Biochemist: Which surface of the target, the YjbR protein from Paraburkholderia, does this 85-residue minibinder cover?
Target: MPSKIRNSLLWIFDAFEREPDYLCKRMFGCDAAYMDGLLCLVAADREKPFNGLLVCTSRDRHTALIEEMPALRPHPVLGKWLYVTQEDPEFEATAQHLSALVLARDPRVGVEPKPRKPRSARGNSVLPK
Starting binder: SPEEEDFERLEELFKETPGAVEYIRKARRAYRRYRETGSEEALEELRRLLKFIRNMFKLMAEAGYNPEIISEALRLIKRLEKAVQ

Structure prediction before any mutation:
Amino acid sequence: MPSKIRNSLLWIFDAFEREPDYLCKRMFGCDAAYMDGLLCLVAADREKPFNGLLVCTSRDRHTALIEEMPALRPHPVLGKWLYVTQEDPEFEATAQHLSALVLARDPRVGVEPKPRKPRSARGNSVLPK
Amino acid sequence: SPEEEDFERLEELFKETPGAVEYIRKARRAYRRYRETGSEEALEELRRLLKFIRNMFKLMAEAGYNPEIISEALRLIKRLEKAVQ
């Protein structure tokens, strides 16, 4: 092998490679799948709780997604997102189901990525909330 | 110590996020083992955990965590990383 496999979970994104609007990017030690400019999934091949598949979504979508894929749980650190650990016996089936949702452009999966910081260097953050 | 104060502040910032606090406490324990014993294994564990925590904070920013909290957290974790280089 010319180099070691960077992320053992990248197989989850294989079906996206035919899609013209798919992009895979390195994201802070993980790999992120974007579809149609939306951040959809993060494959995390690290220590718990970053050892599985993260579903980029909003809290209002949690109930519907969990009903459909009962192995999903709110991520214990990234609470807006859902998560299935690689150790879960339903991991592979859940990951394949999520891939199918992303291919179908299901609106329950995918969030707008964070914009780059504007030119302002002041550091005054806006109000809390 | 200044490092203990930084860990204390990090734990307070993330008191509502137990998954994050757990890693901060792990790093704090490795720091204490290193300080008490001089163990190179504890120091390597501490360096590994601090880098992991920094990446975790960056992912939290991507996931829409409060930017004021994350900005302070990143400042503290980077200061801790420098202190144990």

Structural biologist: A largely hydrophobic patch of strands and loops, including target M27, F28, F50, V77, L78 and W81, with E47 at its edge. The binder's third helix makes most of the contacts. All structures and binding outcomes here are model predictions, not measurements.

Biochemist: In the first trial, could A20E strengthen predicted binding? Binder A20, in helix 2, grazes target V77.

Structural biologist: No, it is predicted to weaken binding greatly. No reliable pose emerges, perhaps because a larger, charged side chain fits badly beside that valine.

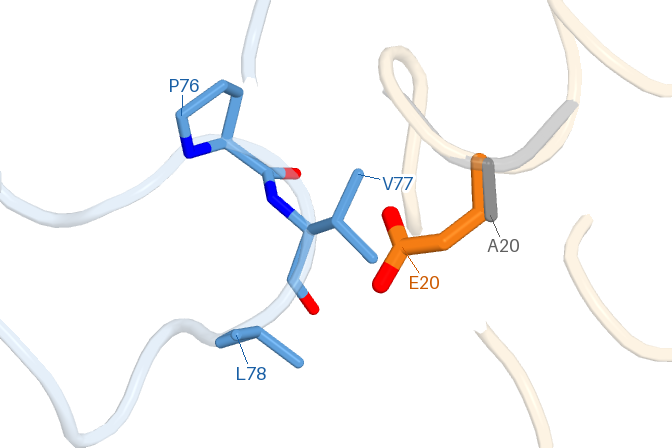
A20E laid onto the earlier pose near target P76, V77 and L78, with the old side chain gray, the new orange and target residues blue. These views use one predicted model apiece and draw its polar contacts as dashes; the text counts only contacts that most of the models share.

Biochemist: Does K58N/L59I make the binder less sticky? Both helix 3 residues touch target F28, and L59 also meets M27, F50 and L78.

Structural biologist: Yes, it is predicted to be less sticky. The pose shifts, and I59 keeps F28 and F50 but loses M27 and L78. Isoleucine's branching may limit its reach, though either swap could be responsible.

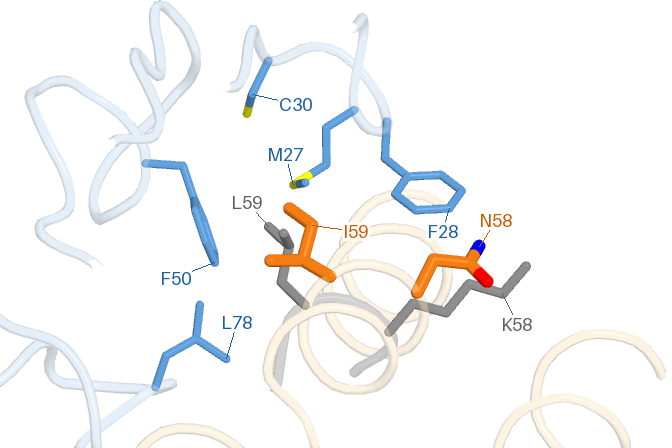
K58N/L59I beside target M27, F28, F50 and L78.

Biochemist: What's the likely effect of R48Y/F52N? Binder R48 forms a salt bridge with target E47, and F52 rests against E47 and F50.

Structural biologist: No real change is predicted. Y48 leans on E47, while N52 only skims R46 and E47. Binder K26 now pairs with E47, possibly compensating.

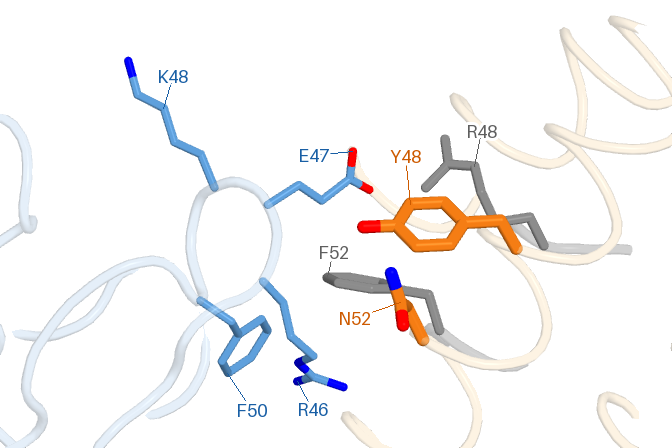
R48Y/F52N near target R46, E47 and F50.

Biochemist: How does K58E affect recognition? That lysine lies against target F28.

Structural biologist: Predicted recognition suffers. E58 still touches F28, so contacts don't explain it. Lysine's long, positive side chain may suit an aromatic ring better than glutamate or asparagine does.

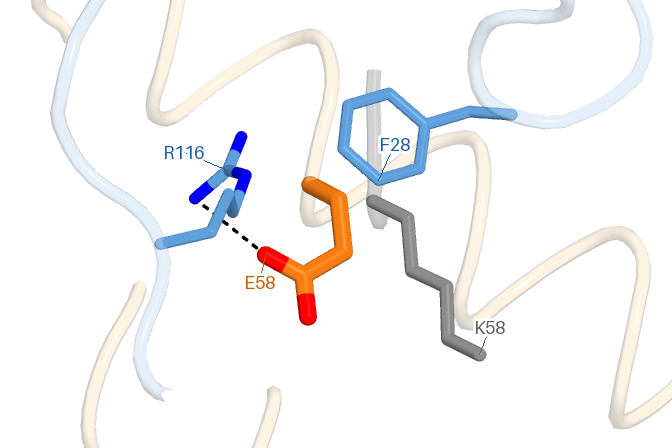
K58E with target F28 and R116.

Biochemist: Could A63G boost modelled binding? The alanine nestles against target L78 and W81.

Structural biologist: No, it is predicted to reduce binding. G63 hardly reaches W81, L78 contact is lost and the pose moves. The methyl probably fills a hydrophobic nook, and glycine may also loosen the helix.

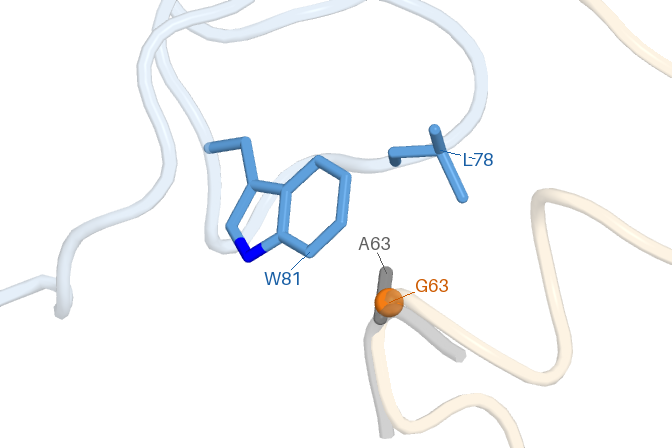
A63G beside target L78 and W81.

Biochemist: Is the binder less sticky with G19K/A61P? G19 brushes target P76 and V77, and A61 brushes K114.

Structural biologist: No, it is modelled as about equally sticky. K19 lies along target P49, P76 and V77, while P61 still brushes K114. Gains and losses elsewhere may cancel.

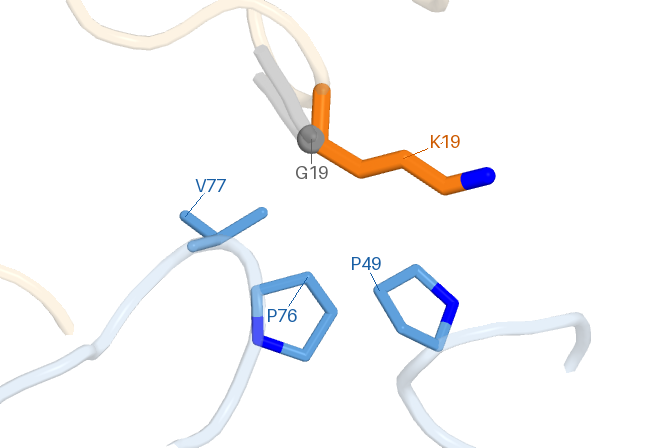
G19K near target P49, P76 and V77.

Biochemist: What should A20Y/F52L do? Binder A20 just reaches target V77, and F52 contacts E47 and F50.

Structural biologist: A large loss in binding is predicted, with no dependable pose. Given A20E, I suspect crowding at position 20, but F52L isn't separated from it.

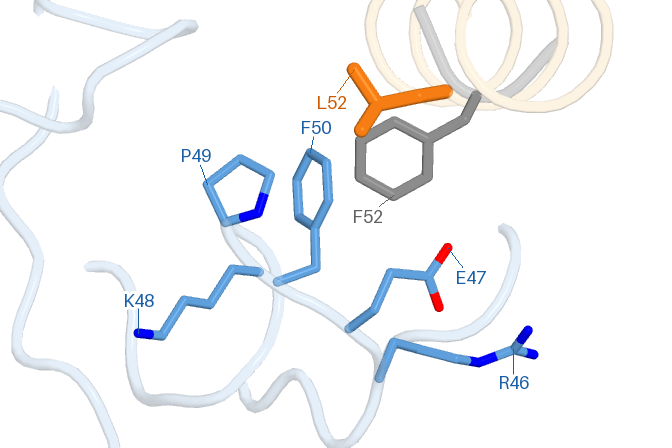
F52L near target R46, E47 and F50.

Biochemist: How does recognition fare with K26R/E62V? Binder K26 has no lasting target contact, and E62 touches target F28 and K114.

Structural biologist: Predicted recognition improves, making this the running best. R26 forms a salt bridge with target E47, and V62 meets M27, F28 and W81. Better charge pairing and a nonpolar residue on a greasy patch could both contribute.

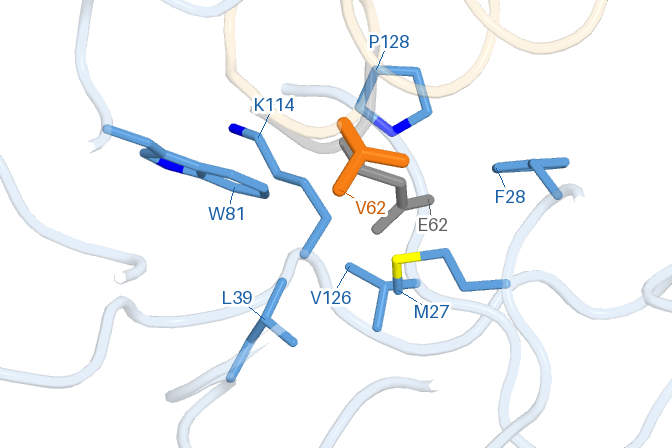
E62V among target M27, F28, W81 and K114.

Biochemist: Could adding A42V tighten predicted binding? A42, in helix 3, makes no regular contact with the target.

Structural biologist: No, computed binding drops sharply. V42 makes no regular contact either, yet the pose shifts and R26 loses its salt bridge to target E47. The bulkier valine may disturb the binder's own fold.

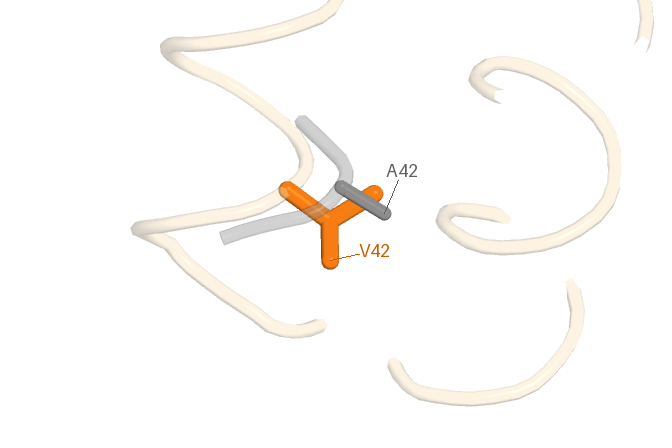
A42V with the old binder laid onto the new pose, and no target residue close enough to draw.

Biochemist: Does Y23V reduce stickiness? Binder Y23 lies against target E47 and K48, hydrogen-bonding to K48's backbone.

Structural biologist: No, it is predicted to be stickier, and becomes the running best. V23 only grazes target P49, but the binder repositions: F14 meets target V126, and E16 reaches S125 and L127. Removing the ring may let it settle against that loop near the target's C-terminus.

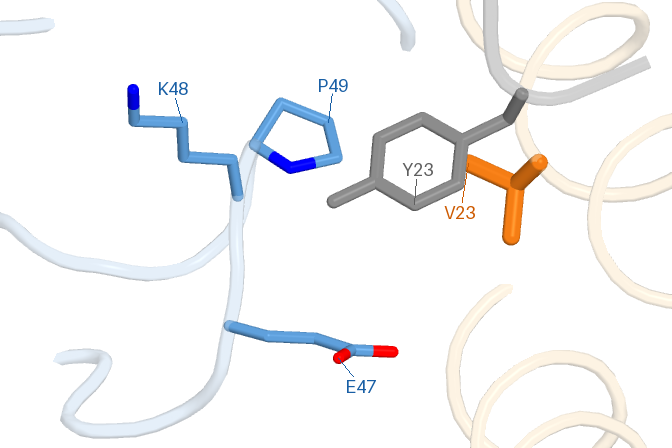
Y23V beside target E47, K48 and P49.

Biochemist: What's the likely effect of E16G? This binder loop residue now hydrogen-bonds to target S125 and touches L127.

Structural biologist: A loss in binding is expected. Glycine keeps neither contact, and binder F14 and Y65 both lose target V126. The glutamate seems to help hold that target loop.

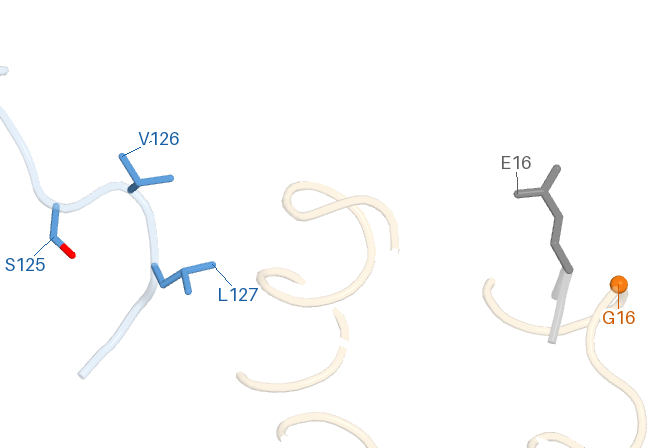
E16G near target S125, V126 and L127.

Biochemist: What does Y65F do to recognition? Y65, in a binder loop, hydrogen-bonds to the backbone of target V77 and G79 and contacts L78, V126, L127 and P128.

Structural biologist: Predicted recognition suffers badly. F65 holds no lasting contact, the pose shifts, and binder F14 and E16 lose their partners. Only a hydroxyl is removed, so its hydrogen bonds probably anchor the ring between two target loops.

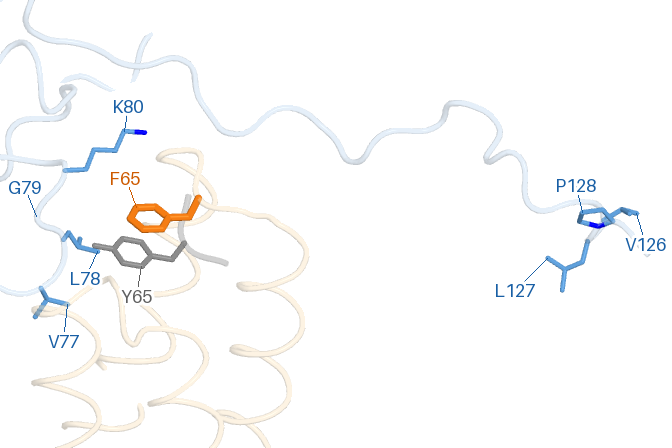
Y65F with target V77, L78, G79 and V126 through P128.

Biochemist: Could F14A boost predicted binding? F14, in helix 1, sits against target V126.

Structural biologist: No, modelled binding stays about level. Alanine loses that contact, which appears dispensable, perhaps because binder Y65 and I69 also cover V126.

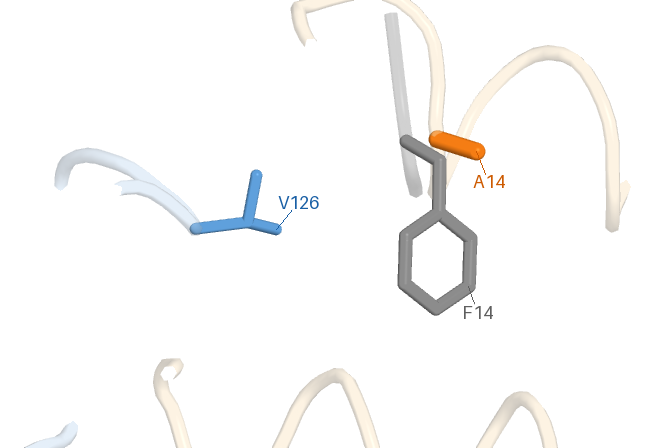
F14A beside target V126.

Biochemist: Does A20Y/I69H leave the binder less sticky? A20 skims target P76 and V77, while I69, in helix 4, contacts N124, S125 and V126.

Structural biologist: Yes, far less sticky in the prediction, with no trustworthy pose. Every larger residue tried at position 20 accompanies this result, suggesting little room there. I69H's own effect remains unknown.

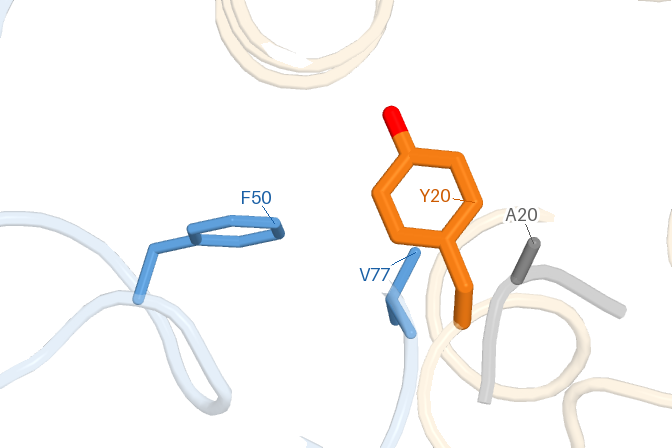
A20Y near target F50 and V77.

Biochemist: What would D6I/T17V do? Binder D6 has no persistent target contact, and T17 touches target V77.

Structural biologist: A gain in binding is predicted, so both swaps join the running best. I6 stays off the interface, and V17 still touches V77. Replacing a hydroxyl with a methyl may suit that hydrophobic neighbour, though D6I could contribute indirectly.

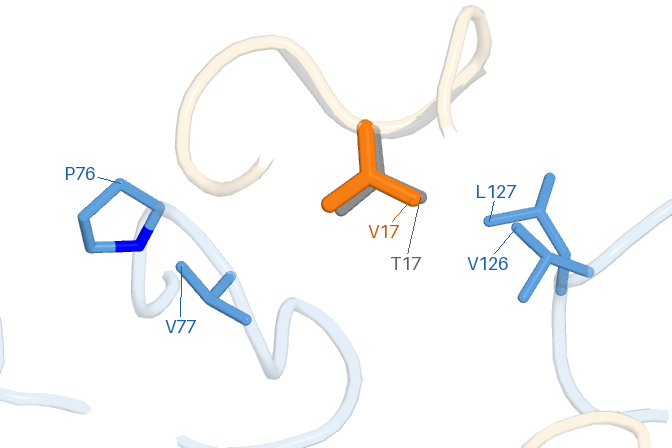
T17V near target P76, V77, V126 and L127.

Biochemist: How does I53T affect recognition? I53, in helix 3, has no stable contact with the target.

Structural biologist: Predicted recognition improves, and the swap is kept. T53 has no stable contact either. Binder V23 sits closer to target P49, while A20 loses V77 and F52 loses P49. These small changes don't clearly explain the gain.

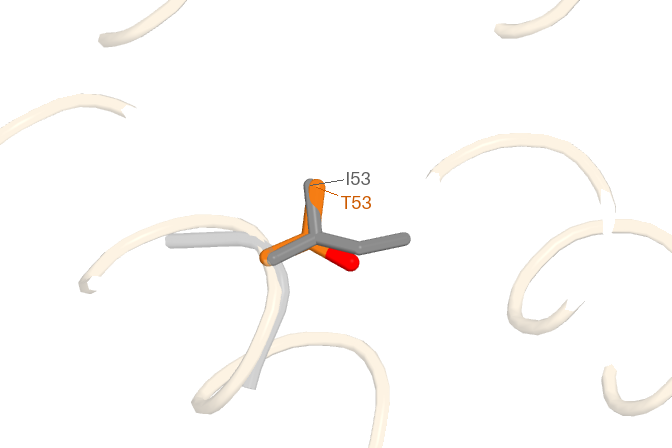
I53T, with no target residue close enough to draw.

Biochemist: Which design is best overall?

Structural biologist: The one carrying D6I/T17V/Y23V/K26R/I53T/E62V. Its interface is confidently modelled, and its predicted binding is far better than the starting binder's.
Final binder: SPEEEIFERLEELFKEVPGAVEVIRRARRAYRRYRETGSEEALEELRRLLKFTRNMFKLMAVAGYNPEIISEALRLIKRLEKAVQ

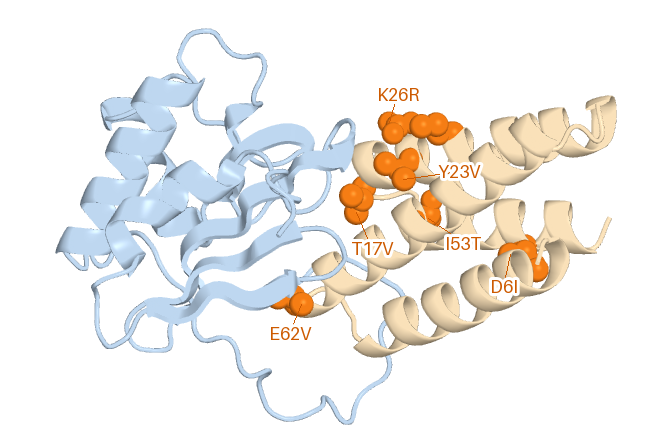
The final complex, with the target pale blue, the binder pale orange and side chains that differ from the start as orange spheres.

Biochemist: So what does this target want from a binder?

Structural biologist: The predictions favor a nonpolar helix face, with binder M56, L59, M60, V62 and A63 covering target M27, F28, F50, V77, L78 and W81, and K58 alongside F28. Around it, they favor tyrosine at binder position 65 for backbone hydrogen bonds, and glutamate at 16 to hold target S125. Binder N66 and I69 also grip that loop. Valine at 17 and 62, and arginine at 26 facing target E47, look favorable, though each arrived with another swap. Binder F14, and R48 and F52 as a pair, seem replaceable.

They also favor smaller residues in places: alanine at 20 and 42, valine at 23 and threonine at 53. Avoid enlarging 20 or 42, putting glutamate at 58, using glycine at 16 or 63, or removing Y65's hydroxyl.